Client: The target is a lipocalin/cytosolic fatty-acid binding domain-containing protein from Bacteroidota.

Target sequence: MKKTIVILIIMALFTSLKAQKDLSVVSSVDLNRYAGKWYEIARLPFSFESKLKCITATYTLREDGNIKVENAGRLISRPEKTSTARAKAFIPDKNAPGKLKVQFFWPFKGDYWIMYLDENYKYVMIGEPSFRYLWILSRENKLEEPVLQMLKKKATEAGYDLTKLIMTVHDCD

Starting minibinder: NEEDLKDTENNLYQFFDYLKEQYSKDETIKILEKMLKKVKELAESDSPEAEVNASTLIKQIKELKQ

Predicted complex (target, then binder):
Amino acid sequence: MKKTIVILIIMALFTSLKAQKDLSVVSSVDLNRYAGKWYEIARLPFSFESKLKCITATYTLREDGNIKVENAGRLISRPEKTSTARAKAFIPDKNAPGKLKVQFFWPFKGDYWIMYLDENYKYVMIGEPSFRYLWILSRENKLEEPVLQMLKKKATEAGYDLTKLIMTVHDCD
Amino acid sequence: NEEDLKDTENNLYQFFDYLKEQYSKDETIKILEKMLKKVKELAESDSPEAEVNASTLIKQIKELKQ
Repeated sequence: MKKTIVILIIMALFTSLKAQKDLSVVSSVDLNRYAGKWYEIARLPFSFESKLKCITATYTLREDGNIKVENAGRLISRPEKTSTARAKAFIPDKNAPGKLKVQFFWPFKGDYWIMYLDENYKYVMIGEPSFRYLWILSRENKLEEPVLQMLKKKATEAGYDLTKLIMTVHDCD
Repeated sequence: NEEDLKDTENNLYQFFDYLKEQYSKDETIKILEKMLKKVKELAESDSPEAEVNASTLIKQIKELKQ
């Protein structure tokens, strides 16, 4: 079963009317530099990814200004099999370019908030305003421990509970 | 745009599988019916995305009710 991308859809369908905590995001992002392949280093639990390893996200900037999203991973039990899902992302408010939307099927959209982006675009942390989902991505399938610890500290200071943080397995080379 | 519509349909089927794993049949039907209502509320005439998504939701709801 292809299970890769339901997190953002569930947020759109089941949002509560709770007051949202103010989550700080980057004030700018160069989408040409942001594009390309990212490896998932860590995440908060998402049942669809629980059977996947070697997870990547690839972003392609389209001429219309939208971003083509391709999320992929290998089945842990059958690593020759790849699960792939494709969507689009965009910036609905040009004054808040760190707050993107991702759409897997119209009209439902999930939040993709860039909480931290390396000045050389080597790693990034993405969250969303319900504090339920979080990803740490890198251009390499690994991340130096001091950087990982710095990102985890930024997430907990922002209000995330990382008790259940999952380190993504990358052994498919 | 045809590639985007195919991706959308595939994403919907993945989402249906997720719902069936996480929720009862009746709960899944209720979720899909709410989604269908939203698609219909926002749809404009000549919207291929709305047509594909509505028909795919209707088909899945009918299958679950059988």

Consultant: All structures and binding outcomes here are computed predictions, with no measured affinities behind them.

Client: What happens with binder phenylalanine 15 to valine and lysine 38 to tryptophan?

Consultant: Predicted affinity decreases sharply. In the starting design, Phe15 on helix 1 rests against target Val6 and Phe105, and Lys38 on helix 2 against target Phe108. The mutant cannot be placed reliably, so its contacts are unknown. Either the shorter valine or the bulky tryptophan might spoil the fit.

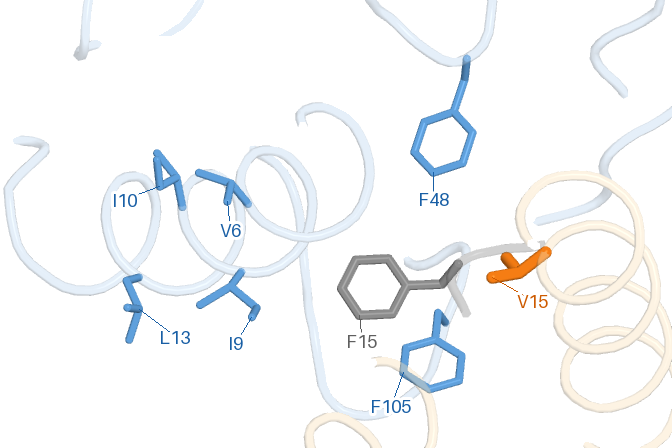
Phenylalanine 15 to valine near target Val6, Phe48 and Phe105, with the old side chain gray, the new orange and target residues blue. Throughout, dashed lines are the polar contacts of just the one model drawn; the discussion ignores those that don't recur across predictions.

Client: And leucine 12 to isoleucine with phenylalanine 15 to methionine?

Consultant: This mutant ranks lower than the starting design. Both helix 1 positions still meet target Phe105, but Met15 lacks the contact with target Val6. That loss may matter, as may isoleucine's branch near the backbone, which suits a helix less well.

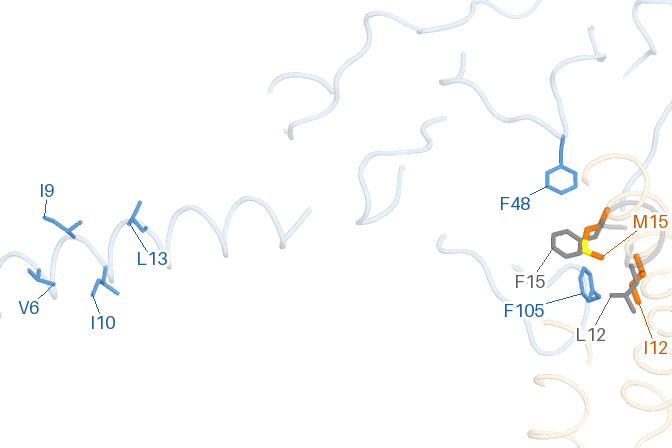
Leucine 12 to isoleucine and phenylalanine 15 to methionine, with target Val6, Phe48 and Phe105.

Client: What about aspartate 17 to phenylalanine and asparagine 53 to tryptophan?

Consultant: The calculation strongly disfavors them. Asp17 on helix 1 has no lasting target contact, whereas Asn53 on helix 3 hydrogen-bonds to the backbone of target Trp106. The mutant's placement is uncertain, but I suspect a large ring cannot fill that small polar role.

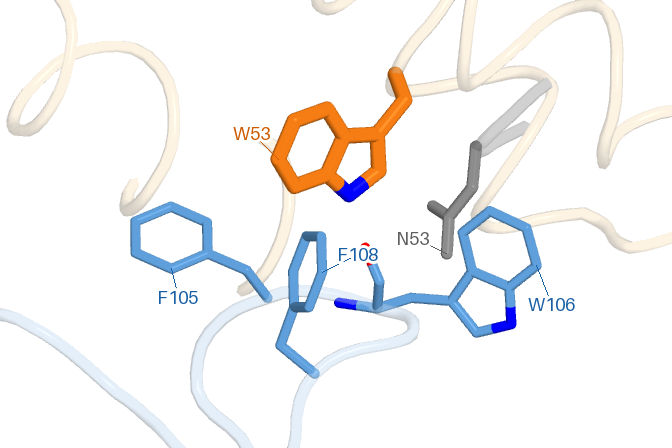
Asparagine 53 to tryptophan, with target Phe105, Trp106 and Phe108.

Client: How does threonine 8 to alanine fare with leucine 12 to methionine?

Consultant: Predicted affinity increases, and this mutant becomes the incumbent, carrying both replacements forward. These helix 1 positions touch target Phe105 before and after. Small, helix-friendly alanine and flexible methionine may accommodate the ring better, though I cannot separate their contributions.

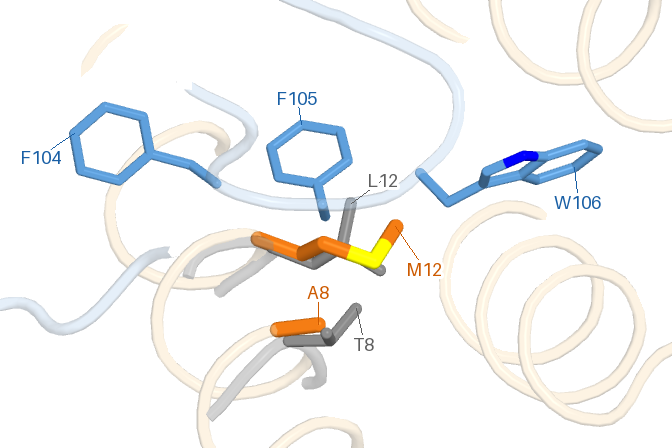
Threonine 8 to alanine and leucine 12 to methionine, with target Phe104, Phe105 and Trp106.

Client: From there, alanine 8 to phenylalanine and glutamate 49 to isoleucine?

Consultant: The pair is predicted to impair binding severely. Where Ala8 meets just target Phe105, Phe8 also reaches Gln103, Phe104 and Trp106. Position 49 on helix 3 stays against target Trp106. More contact need not mean a better fit, and the new ring may crowd the target's loop.

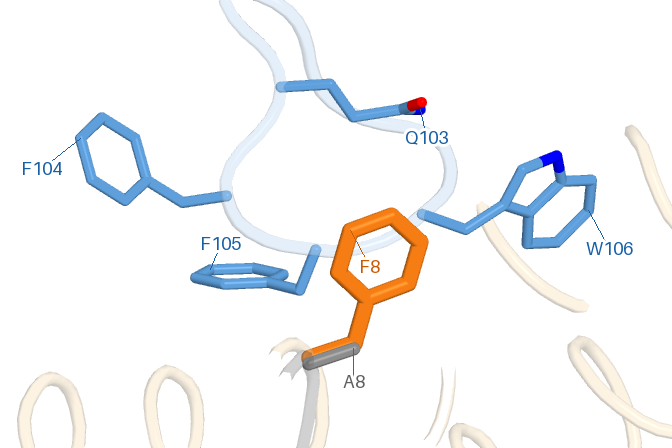
Alanine 8 to phenylalanine, with target Gln103, Phe104, Phe105 and Trp106.

Client: What of glutamate 21 to aspartate and leucine 42 to alanine?

Consultant: That is inferior to the incumbent by the score. On helix 1, the shorter Asp21 loses the salt bridge to target Lys51. On helix 2, Ala42 still touches target Trp106 and Pro107, but offers their rings less nonpolar surface. Either could contribute.

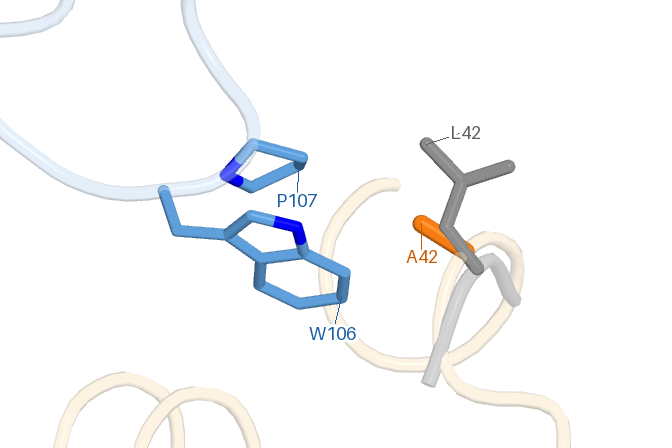
Leucine 42 to alanine, with target Trp106 and Pro107.

Client: Suppose we take glutamate 3 to alanine and glutamate 49 to arginine.

Consultant: The mutant ranks lower. Ala3, near the start of helix 1, gives up a salt bridge with target Lys68. Arg49 keeps its contact with target Trp106 but brings positive charge close to target Lys88, where repulsion is plausible.

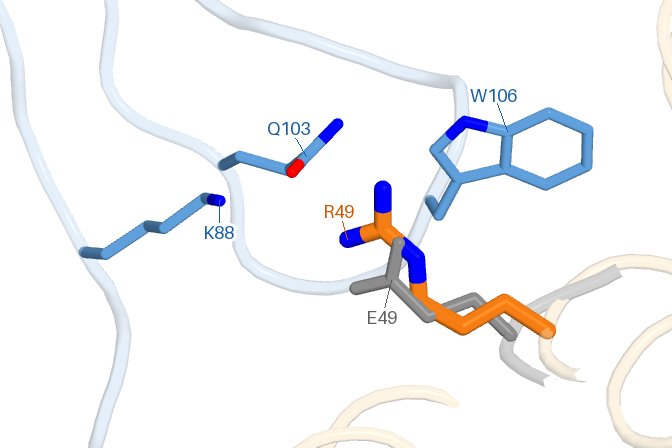
Glutamate 49 to arginine, with target Lys88, Gln103 and Trp106.

Client: And alanine 50 to serine with asparagine 53 to aspartate?

Consultant: Predicted affinity falls steeply. Both helix 3 residues stay against target Trp106, and Asp53 still hydrogen-bonds to its backbone, so no lost contact explains this. Putting a hydroxyl and a charge beside an aromatic ring may cost too much in displaced water.

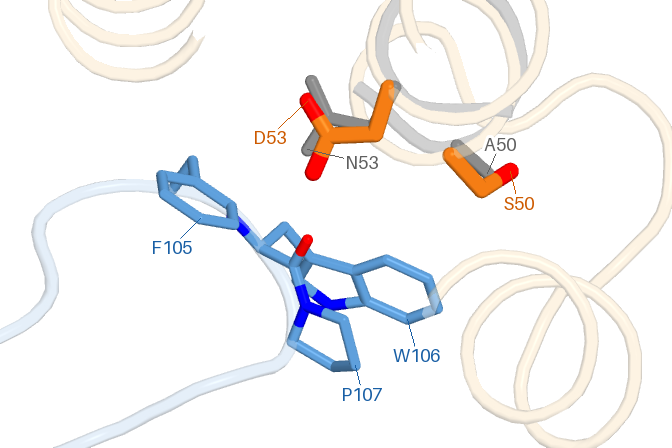
Alanine 50 to serine and asparagine 53 to aspartate, with target Phe105, Trp106 and Pro107.

Client: What comes of glutamate 3 to aspartate and glutamate 21 to arginine?

Consultant: The ranking is essentially unchanged, and the incumbent stays. The salt bridges to target Lys68 and Lys51 both disappear, and Arg21 even sits near the like-charged Lys51. These bridges therefore seem dispensable, which shifts suspicion in the earlier mutants toward Ala42 and Arg49.

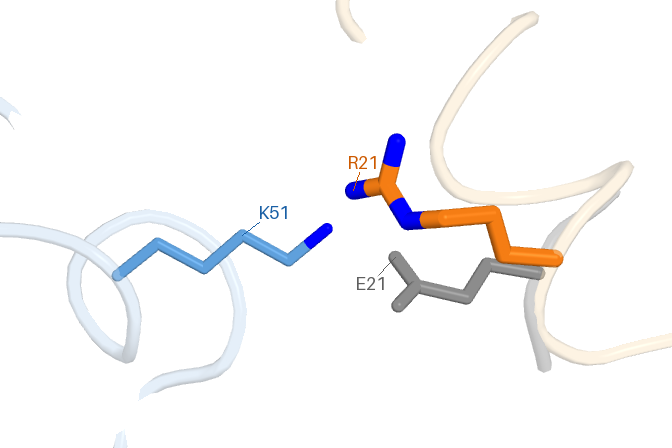
Glutamate 21 to arginine, with target Lys51.

Client: How about aspartate 7 to threonine and methionine 12 to phenylalanine?

Consultant: This is heavily disfavored by the calculation. Thr7 on helix 1 still touches target Arg86 but loses the salt bridge. Phe12 meets target Phe105, yet that target ring leaves binder Ala8 and Phe15 for binder Asn53 and Leu57. The stiff new side chain may be pushing it out of its seat.

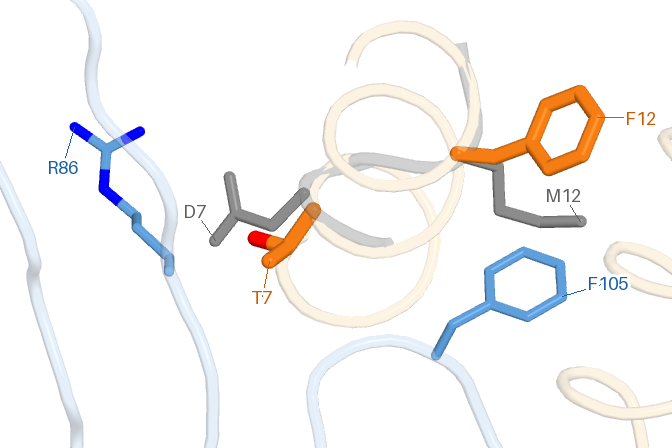
Aspartate 7 to threonine and methionine 12 to phenylalanine, with target Arg86 and Phe105 and the old binder laid onto the new pose.

Client: Alanine 8 to methionine, together with tyrosine 18 to phenylalanine?

Consultant: The mutant ranks far lower. Position 18 on helix 1 lies against target Ser47 and Phe48 with or without its hydroxyl. Met8 reaches beyond target Phe105 to Trp106, while binder Met35 and Val39 lose target Phe108. As with Phe8, bulk here may disturb the loop.

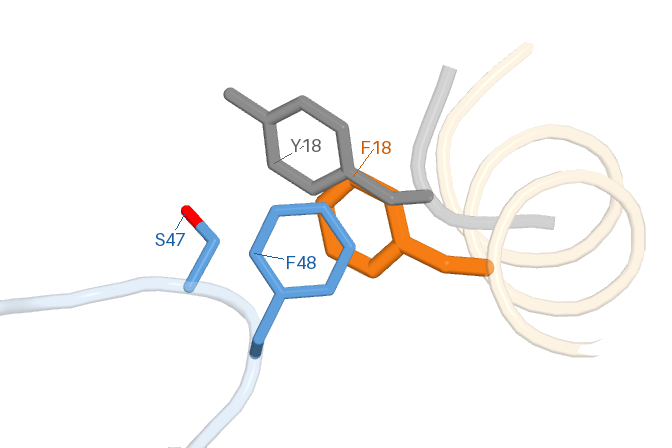
Tyrosine 18 to phenylalanine, with target Ser47 and Phe48.

Client: What follows from glutamate 21 to leucine and leucine 42 to valine?

Consultant: Predicted affinity decreases. Leu21 cannot pair with target Lys51, and Val42 keeps the contacts with target Trp106 and Pro107 using a shorter side chain. Since an earlier mutant tolerates losing that bridge, the smaller residue at 42 is the likelier cause.

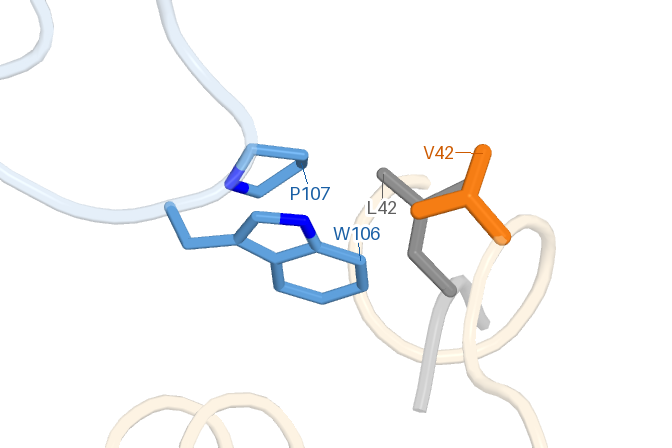
Leucine 42 to valine, with target Trp106 and Pro107.

Client: And methionine 35 to isoleucine with lysine 38 to aspartate?

Consultant: They are far inferior by the score. On helix 2, Met35 spans target Phe105 and Phe108, whereas Ile35 reaches only Phe108. Asp38 merely grazes Phe108, and binder Val39 loses it. The long carbon chains of methionine and lysine probably cover these rings in a way the replacements cannot.

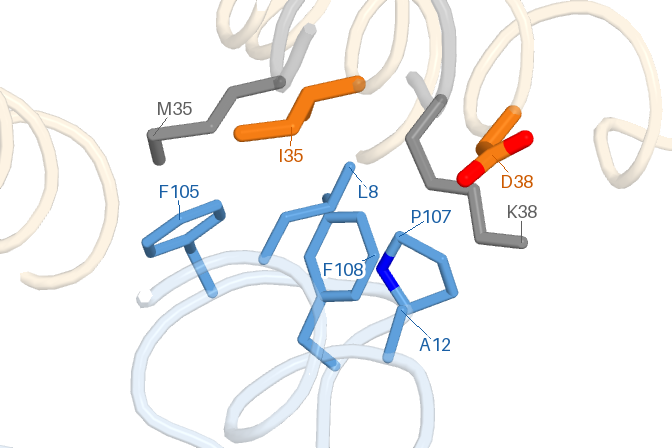
Methionine 35 to isoleucine and lysine 38 to aspartate, with target Phe105, Pro107 and Phe108.

Client: What about aspartate 7 to serine and glutamine 14 to lysine?

Consultant: Predicted affinity holds about level, so neither is kept. Ser7 loses the salt bridge and hardly reaches target Arg86. On the same helix, Gln14 only brushes target Phe48, Thr84 and Ala85, while Lys14 hydrogen-bonds to the backbone of Thr84. The effects may cancel, or both may be small.

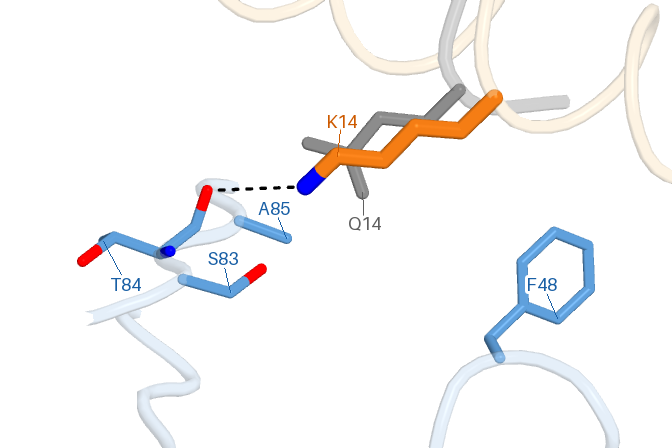
Glutamine 14 to lysine, with target Phe48, Ser83, Thr84 and Ala85.

Client: Now aspartate 4 to glutamate and asparagine 53 to aspartate?

Consultant: These are predicted to impair binding greatly. Glu4 on helix 1 preserves the salt bridge with target Arg62, and Asp53 the hydrogen bond to target Trp106. The contacts offer no explanation, but both mutants with Asp53 fall far, suggesting that negative charge is costly there.

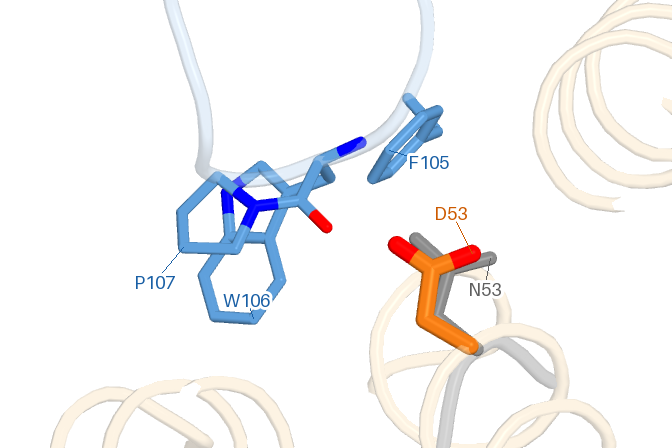
Asparagine 53 to aspartate, with target Phe105, Trp106 and Pro107.

Client: How do phenylalanine 15 to methionine and valine 39 to glutamine do?

Consultant: The mutant ranks much lower. In the incumbent, Phe15 touches target Phe48 and Phe105, and Val39 on helix 2 touches target Phe108. No dependable arrangement emerges for the mutant, so it is only an inference that polar glutamine suits that ring poorly.

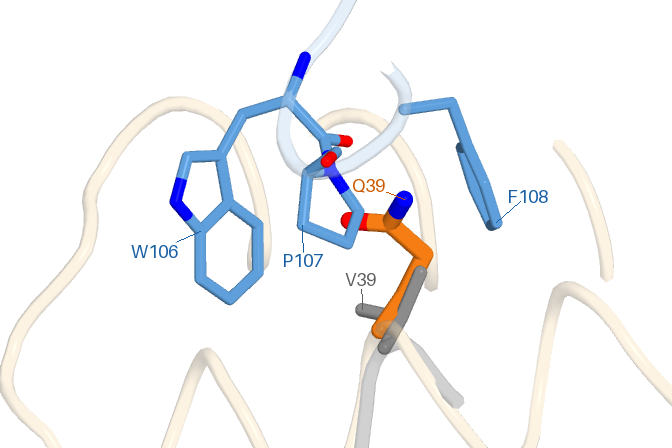
Valine 39 to glutamine, with target Trp106, Pro107 and Phe108 and the mutant laid onto the earlier design's pose.

Client: And phenylalanine 15 to methionine with tyrosine 18 to valine?

Consultant: The calculation favors this mutant, which takes over as the incumbent with both replacements. Met15 keeps target Phe48 and Phe105, and Val18 keeps target Ser47 and Phe48. Hydrogen bonds appear from binder Asn10 to the backbone of target Thr84, and from binder Gln22 to target Ser47. Slimmer side chains may let helix 1 settle closer. Met15 also occurs in lower-ranking mutants, so its value may depend on its neighbors.

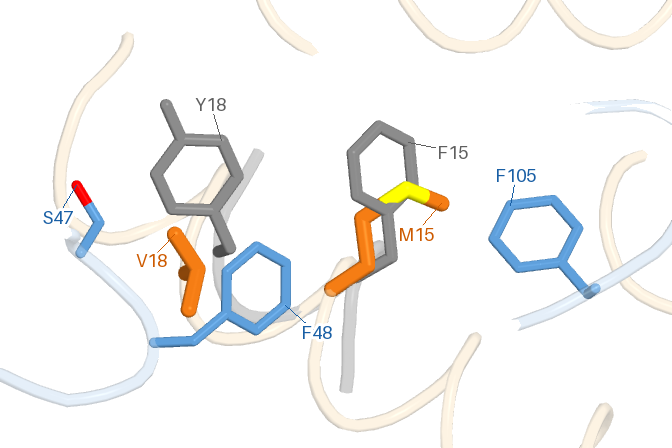
Phenylalanine 15 to methionine and tyrosine 18 to valine, with target Ser47, Phe48 and Phe105.

Client: What about alanine 43 to glycine and asparagine 53 to serine?

Consultant: The score is about even, and the incumbent remains. Position 43, in a binder loop, only skims target Trp106 either way. Ser53 keeps the backbone hydrogen bond to Trp106, consistent with a small, neutral polar residue sufficing. Binder Val39 gains contact with Trp106, while binder Asn10 loses its bond to target Thr84.

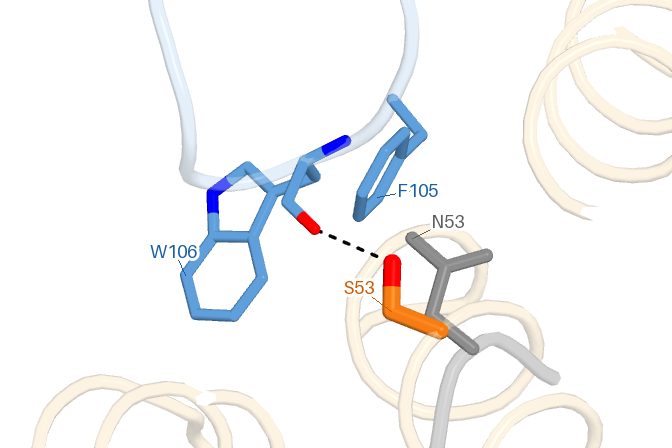
Asparagine 53 to serine, with target Phe105 and Trp106.

Client: And glutamine 22 to glutamate with leucine 42 to phenylalanine?

Consultant: Predicted affinity decreases. Glu22 on helix 1 still hydrogen-bonds to target Ser47, and Phe42 still meets target Trp106 and Pro107, so the contacts leave the cause open. The added charge may be unhelpful, or the ring may fit less well than leucine.

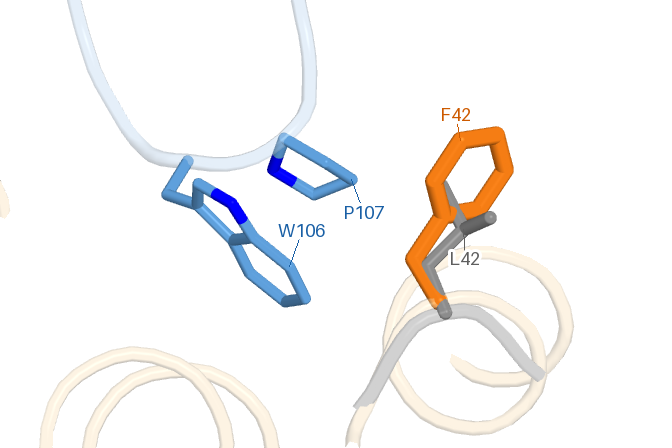
Leucine 42 to phenylalanine, with target Trp106 and Pro107.

Client: Which design comes out best overall?

Consultant: The one combining threonine 8 to alanine, leucine 12 to methionine, phenylalanine 15 to methionine and tyrosine 18 to valine. It ranks far above the start, with a confidently predicted interface.

Its sequence: NEEDLKDAENNMYQMFDVLKEQYSKDETIKILEKMLKKVKELAESDSPEAEVNASTLIKQIKELKQ

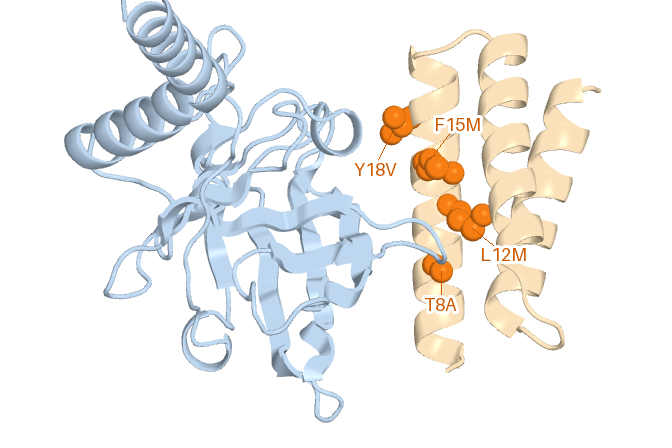
The whole final complex, with the target pale blue, the binder pale orange and side chains that differ from the start as orange spheres.

Client: So what does this target want from a binder?

Consultant: The predictions favor a close, uncrowded fit around the target's aromatic loop, Phe104 to Phe108. Target Phe105 is best served by a small residue at binder position 8 and flexible methionines at 12, 15 and 35. Binder Met15 and compact Val18 together suit target Phe48. Binder Lys38 and Val39 supply nonpolar surface for target Phe108, while Leu42, Glu49 and Ala50 lie against target Trp106.

Position 53 favors neutral asparagine or serine for bonding to the target's backbone. Binder Asn10, Asn11, Gln14 and Gln22 add hydrogen bonds, and Asp4 pairs with target Arg62, though their individual worth is untested. Salt bridges from binder positions 3 and 21 appear optional.

Since every replacement comes paired, the cautions are inferences: avoid bulk at 8, a ring at 12, shorter or polar residues against target Phe108, a smaller or aromatic residue at 42, positive charge at 49, and aspartate or tryptophan at 53.